The target was a DUF1659 domain-containing protein from Tissierella.

Target sequence: MAIDVLKEKLTLRLEFDDGVVNGKQKVHPKTFAQIKTTADDLNLHAAAKTIASLQNRPLLKVQRIETTSLIEE

Starting minibinder: GDDEEEARKAIKIIIKLYRKVLRRFSKKDKKGDGDEEEAETAKALFEDLIENAIEQVKENPSKAGKIAKKLAKAAEALYGIPPPDEEDEDED

Predicted starting complex, target first:
Amino acid sequence: MAIDVLKEKLTLRLEFDDGVVNGKQKVHPKTFAQIKTTADDLNLHAAAKTIASLQNRPLLKVQRIETTSLIEE
Amino acid sequence: GDDEEEARKAIKIIIKLYRKVLRRFSKKDKKGDGDEEEAETAKALFEDLIENAIEQVKENPSKAGKIAKKLAKAAEALYGIPPPDEEDEDED
């Protein structure tokens, strides 16, 4: 008996610097769902940098959020 | 001038890319309703990105080619959409 792992979905979440309000860093998230599940981290990070260059805001964090199924064979 | 023509070409490429992204999300929604809200959110974010790119091309026509190329690379990395070219005869 073996367990297979199936990548169900991939989401790219970016946090942008939204300035300082009352001495606190504000962040603005942008979440790109339904990314191709075969995307690797290098290409995802490069895409995040490109998106950031079009937003004119500092990119603070790049997150890969992956959902997988564990399937009995 | 030359910059204006380059900007016009870049905008055409950006619009072709946007159409390909829209088609990709339409295919994903065809089978069911499970991820419809996620698809609409992702589509809306990409639309905003497209609008920002077009604005930047208009503000900086000399950078038009770079902007279109960067956006095409991002779409390919995220969704596997090949970069559009002048031989792209796809219609939606």

All structures and outcomes below were computed, and no affinity was measured.

Round 1 made two swaps in the binder, Q56W and L78Y. Gln56 had rested on the target's Leu54 and hydrogen-bonded to its backbone, while Leu78 had packed against the target's Ile35 and Ala47 and shared a backbone hydrogen bond with Lys36. Predicted affinity turned out far lower, and the starting design was kept. The variant could not be placed reliably on the target. One or both aromatic rings may have been too large for the space.

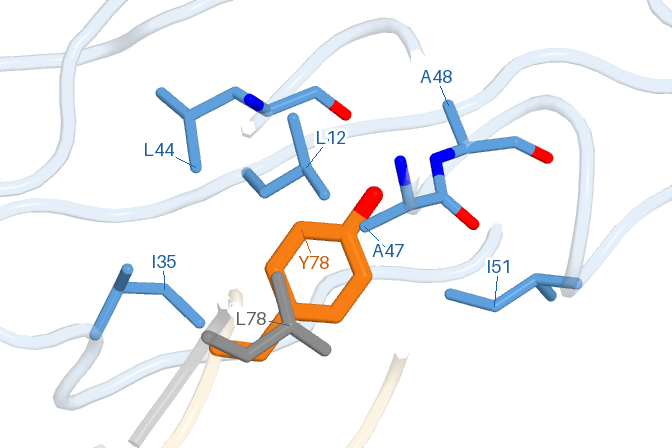
L78Y, with the variant laid onto the starting pose, shows the old side chain in gray, the new one in orange and target residues, including Ile35, Leu44 and Ala47, in blue. Here and below, any dashes link polar atoms that lie close in one sampled model; the description keeps to bonds found in a majority of the models.

Round 2 tried F25M and Q56R. Phe25 had only grazed the target's Gln34, and Gln56 still lay on Leu54. The substitutions enhanced predicted affinity, making this the best design so far. Met25 remained marginal, but Arg56 packed on the target's Leu54 and hydrogen-bonded to Asn56 and the Ser53 backbone. Arginine's reach may have suited this helix end, though the two swaps were not separated.

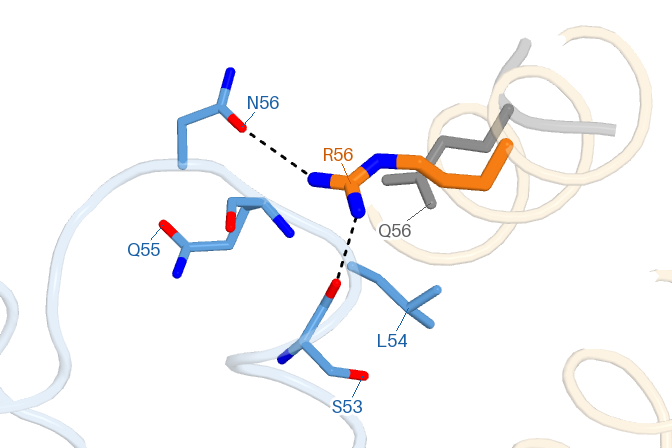
Q56R is shown with target Ser53, Leu54 and Asn56.

Round 3 tested R56K, replacing the arginine that touched the target's Ser53, Leu54 and Asn56. The variant's predicted affinity stayed about level with the best design so far, and Arg56 was retained. Lys56 kept the Leu54 packing but neither hydrogen bond, suggesting that a long, flexible side chain was enough here.

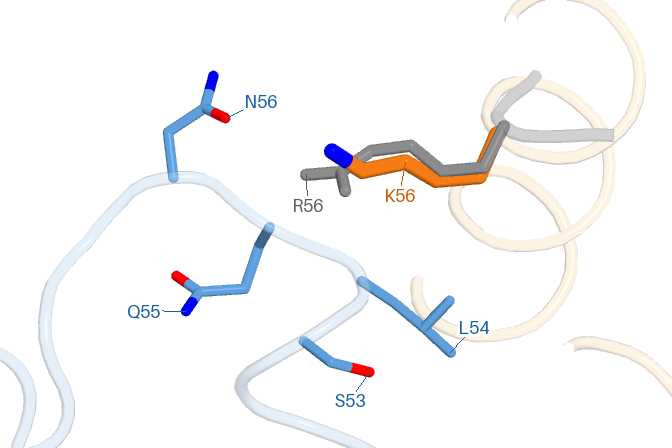
R56K is shown with target Ser53, Leu54 and Asn56.

Round 4 paired I67Y with A77Y in the binder's third helix. Ile67 had brushed the target's Leu54, and Ala77 had sat against Asn43. Taken together, the swaps appeared to disfavor binding strongly in the model and were dropped. Tyr67 packed on Leu54, and Tyr77 spread across the target's Asn43, Ala46 and Ala47. However, binder Arg24 lost its hydrogen bond to the target's Gln34 backbone, and binder Leu45 left Phe32. The added bulk may have shifted the whole binder.

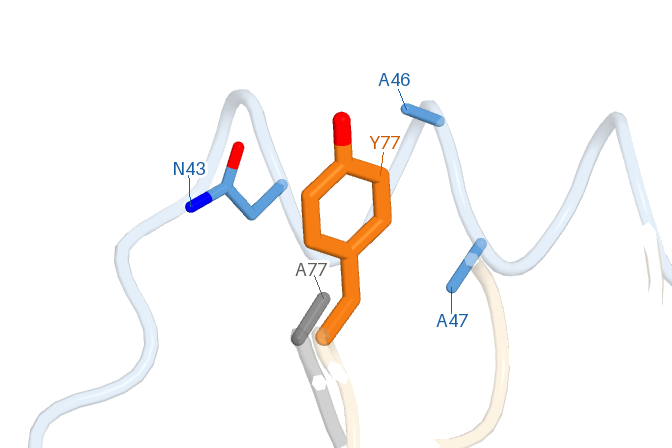
A77Y is shown with target Asn43, Ala46 and Ala47.

Round 5 made the swap L45E in the second helix, where leucine had lain across the target's strand residues Lys30, Thr31 and Phe32. In our computational screen it was predicted to strengthen binding, and the variant became the best design so far. Glu45 still packed on Lys30 and Phe32, and added a salt bridge to Lys30 and a hydrogen bond to the Thr31 backbone. Its carboxylate likely satisfied polar groups that leucine could only cover.

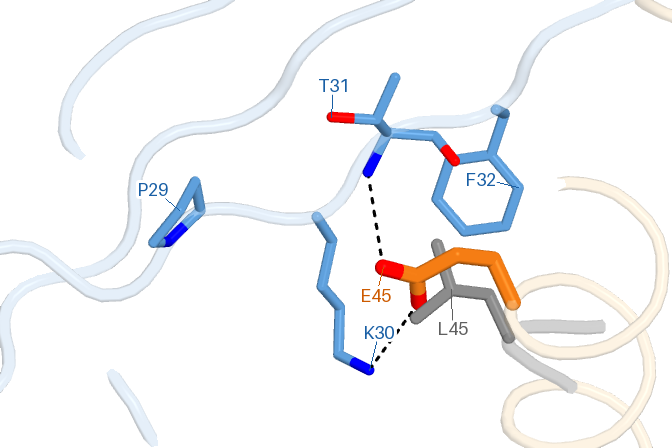
L45E is shown with target Lys30, Thr31 and Phe32.

Round 6 combined L49H and E76T. Leu49 had packed against the target's Ile51 and Leu54, and Glu76 had made a backbone hydrogen bond to Lys36. Incorporating both was expected to reduce affinity, so neither was kept. Thr76 preserved that bond, His49 touched only Ile51, and binder Glu45 lost its bond to the target's Thr31. A polar ring may have been a poor match for this hydrophobic patch.

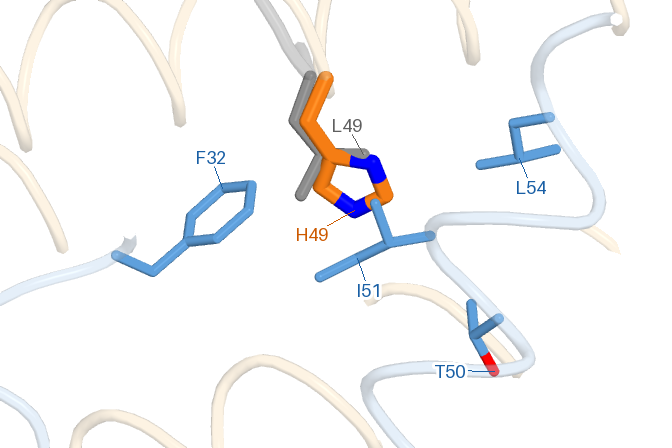
L49H is shown with target Phe32, Ile51 and Leu54.

Round 7 tried L71F and E76S. Leu71 had lightly touched the target's Thr50 and Leu54, and Glu76 had been bonded to Lys36. Computed affinity came out much lower, and both were discarded. Phe71 found no stable target contact, Ser76 lost the Lys36 bond, and binder Arg24 let go of the target's Gln34. The ring may have disturbed the binder's own packing, or serine may have loosened its helix.

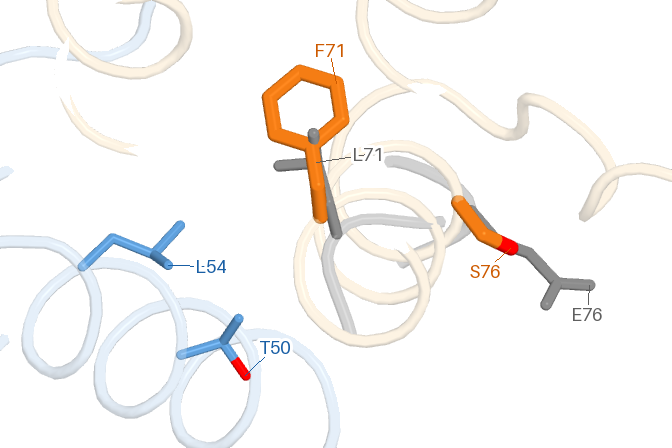
L71F and E76S are shown with target Thr50 and Leu54.

Round 8 tested Y79T, removing a tyrosine that packed on the target's Gln34 and Ile35. The substitution was roughly neutral for predicted affinity and was not adopted. Thr79 merely skimmed Lys36, and binder Arg24 and Glu76 lost their hydrogen bonds. Binder Lys28 and Glu38 formed new ones to the target's Gln34, which may have compensated.

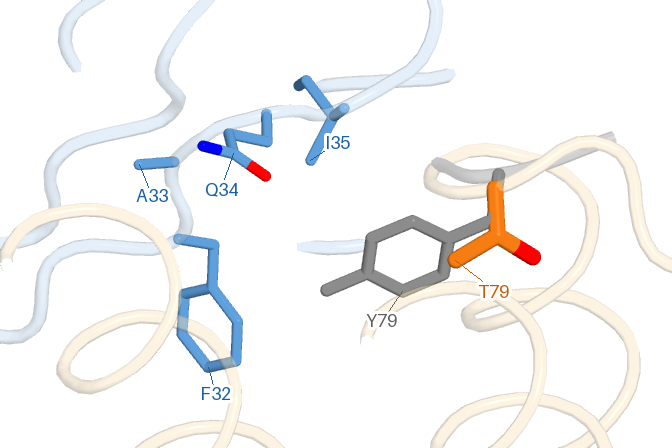
Y79T is shown with target Gln34 and Ile35.

Round 9 made the swap A74V, where alanine had faced the target's Ala47 and Thr50. Modelled affinity remained close to that of the best design so far, so alanine stayed. Val74 touched Thr50 and Ile51 instead, and binder Ala77 came away from the target's Asn43. A modest increase in size seemed only to trade contacts.

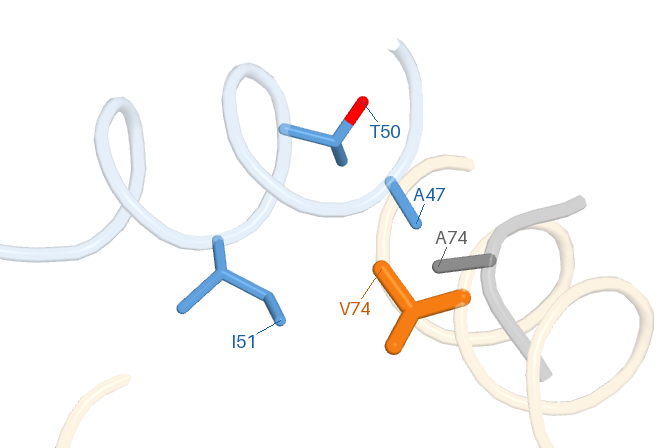
A74V is shown with target Ala47, Thr50 and Ile51.

Round 10 paired E38Y with E45S. Glu38 had formed a salt bridge with the target's Lys9 and packed on Ala33, while Glu45 had engaged Lys30, Thr31 and Phe32. Together the swaps appeared binding-neutral in the prediction and were set aside. Both salt bridges vanished, but Ser45 kept the Thr31 bond and Phe32 contact. Tyr38 packed on the target's Lys9, Ala33 and Gln34 and hydrogen-bonded to the Leu10 and Gln34 backbones, possibly offsetting the lost charge pairs.

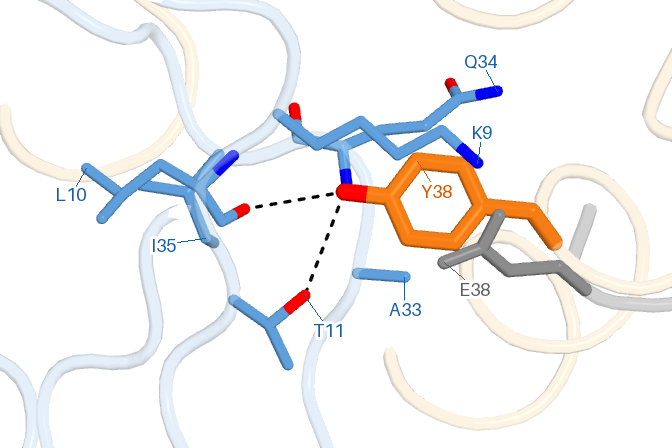
E38Y is shown with target Lys9, Leu10, Ala33 and Gln34.

Round 11 combined E76L and Y79K. Glu76 had been bonded to the target's Lys36, and Tyr79 had covered Gln34 and Ile35. The pair was predicted to weaken binding sharply and was not kept. Lys79 hydrogen-bonded to the target's Ala33 and Gln34 backbones but left Ile35, while binder Leu76 and Arg24 lacked the earlier bonds to this loop. Round 8 had tolerated similar losses, so the contacts did not explain the drop.

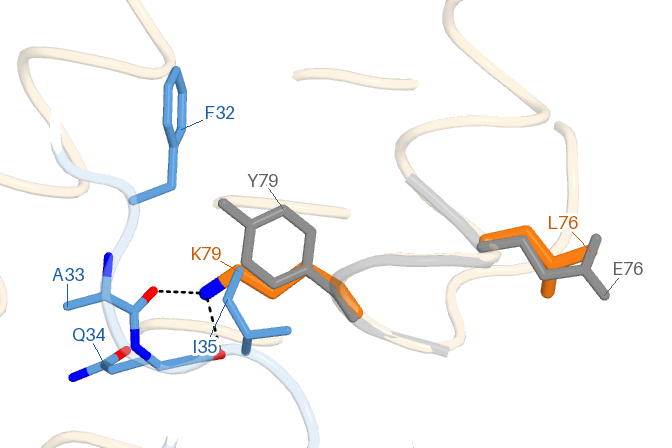
Y79K and E76L are shown with target Ala33, Gln34 and Ile35.

Round 12 tried E45G and I67F. Glu45 had held the target's Lys30, Thr31 and Phe32, whereas Ile67 had scarcely reached Leu54. Incorporating them lowered the expected affinity, and both were dropped. Gly45 made only faint contact with the strand. Phe67 packed on Leu54, but binder Ala74 and Ala77 lifted off the target's helix. Either the missing side chain or the added ring could have been responsible.

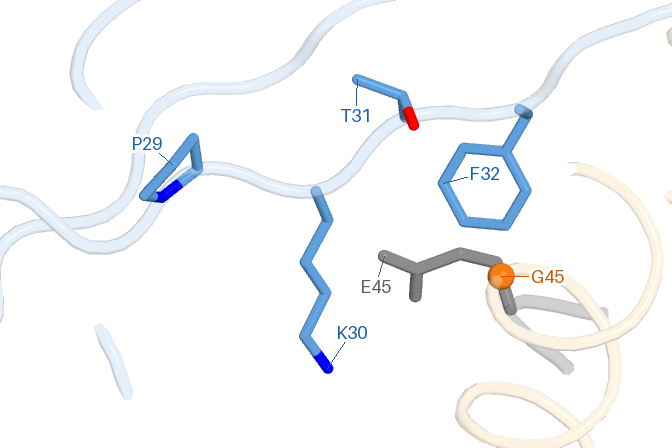
E45G is shown with target Lys30, Thr31 and Phe32.

Round 13 tested M25W and A53M. Met25 had grazed the target's Ala33 and Gln34, and Ala53 had grazed Leu54. Predicted affinity turned out far lower, so neither went forward. Trp25 packed on Gln34 and Met53 on Leu54, yet binder Glu45 lost its Thr31 bond, and binder Asn52 and Ala74 lost packing on the target's helix. The larger side chains may have propped the surfaces apart.

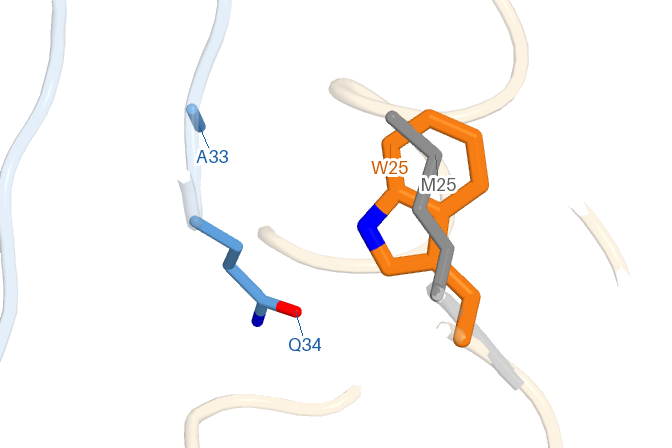
M25W is shown with target Ala33 and Gln34.

Round 14 paired K70Q with A77L. Lys70 had been just within reach of the target's Thr50, and Ala77 had rested on Asn43. The substitutions reduced computed affinity and were discarded. Gln70 packed on Thr50, and Leu77 covered the target's Asn43, Ala46 and Ala47, but binder Ala74 lost Ala47. As in round 4, bulk at position 77 may have hindered a close fit, though it was not tested alone.

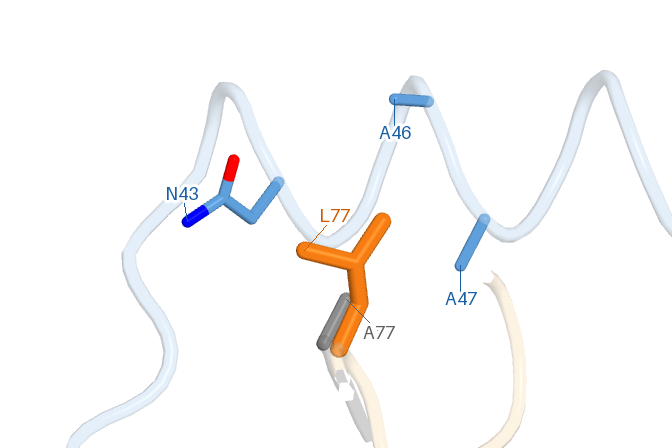
A77L is shown with target Asn43, Ala46 and Ala47.

Round 15 made the swap L78P, where leucine had packed on the target's Ile35 and Ala47 and bonded to the Lys36 backbone. The variant's predicted affinity sank far below the best design so far, and leucine stayed. Pro78 kept these contacts and even reached Leu44, but binder Glu45, Asn52 and Ala74 each lost one. Proline lacks a backbone amide hydrogen and may have distorted the end of the helix.

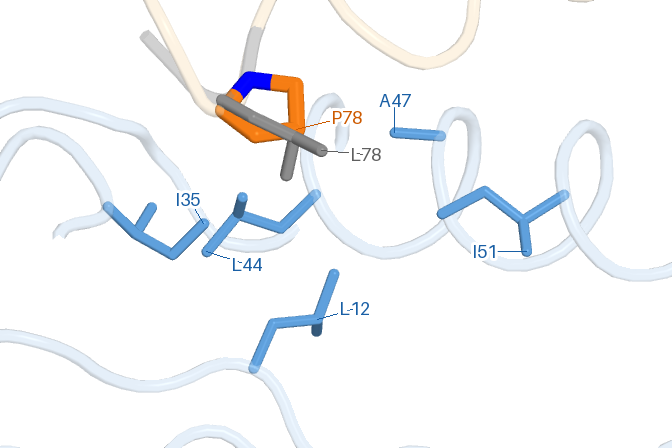
L78P is shown with target Ile35, Leu44 and Ala47.

Round 16 combined E47G and L49V. Binder Glu47 had made no lasting target contact, and Leu49 had packed on the target's Ile51 and Leu54. Taken together, the swaps appeared to favor binding in the model, and both were kept. Gly47 remained out of contact, while Val49 packed on Phe32 and Ile51. Binder Phe46 also reached the target's Phe32, and binder Ala53 settled on Leu54. The shorter hydrophobic side chain may have let the helix sit closer, although an indirect effect of glycine could not be excluded.

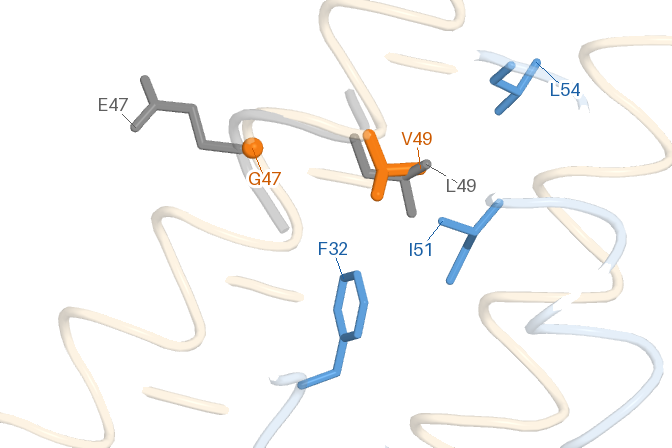
L49V and E47G are shown with target Phe32, Ile51 and Leu54.

That variant was the best overall. It carried F25M, L45E, E47G, L49V and Q56R, had a confidently modelled interface, and was predicted to bind far better than the starting design.

Final sequence: GDDEEEARKAIKIIIKLYRKVLRRMSKKDKKGDGDEEEAETAKAEFGDVIENAIERVKENPSKAGKIAKKLAKAAEALYGIPPPDEEDEDED

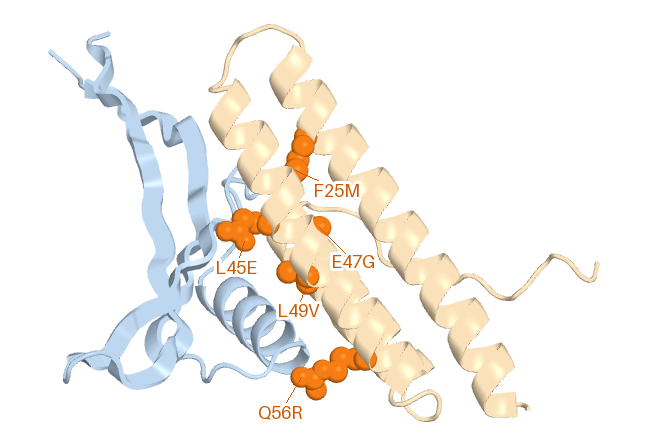
The final complex is shown with the target in pale blue, the binder in pale orange and the changed side chains as orange spheres.

The predictions favored a close-fitting hydrophobic center with polar contacts around it. On the binder's second helix, that meant Phe46 and a compact Val49 against the target's Phe32 and Ile51, and a long arginine or lysine at position 56 over Leu54. Glu45, the only swap predicted to help in isolation, paired with the target's Lys30 and the Thr31 backbone. Binder Asp48 also met Lys30, and binder Glu38 met Lys9, although Tyr38 with Ser45 did about as well.

On the third helix, the predictions favored small residues at positions 74 and 77 against the target's helix, and Leu78 against Ile35 and Ala47. Binder Arg24 and Glu76 hydrogen-bonded to the target's loop at Gln34 and Lys36, while position 79 tolerated threonine. The clearest thing to avoid was proline at 78. Histidine at 49, glycine at 45, replacements for Glu76 and added bulk at 25, 53, 67, 71, 77 or 78 were also suspect, as were tryptophan at 56 and lysine at 79, though each was tested only in a pair. Extra local contacts often came at the expense of the fit elsewhere.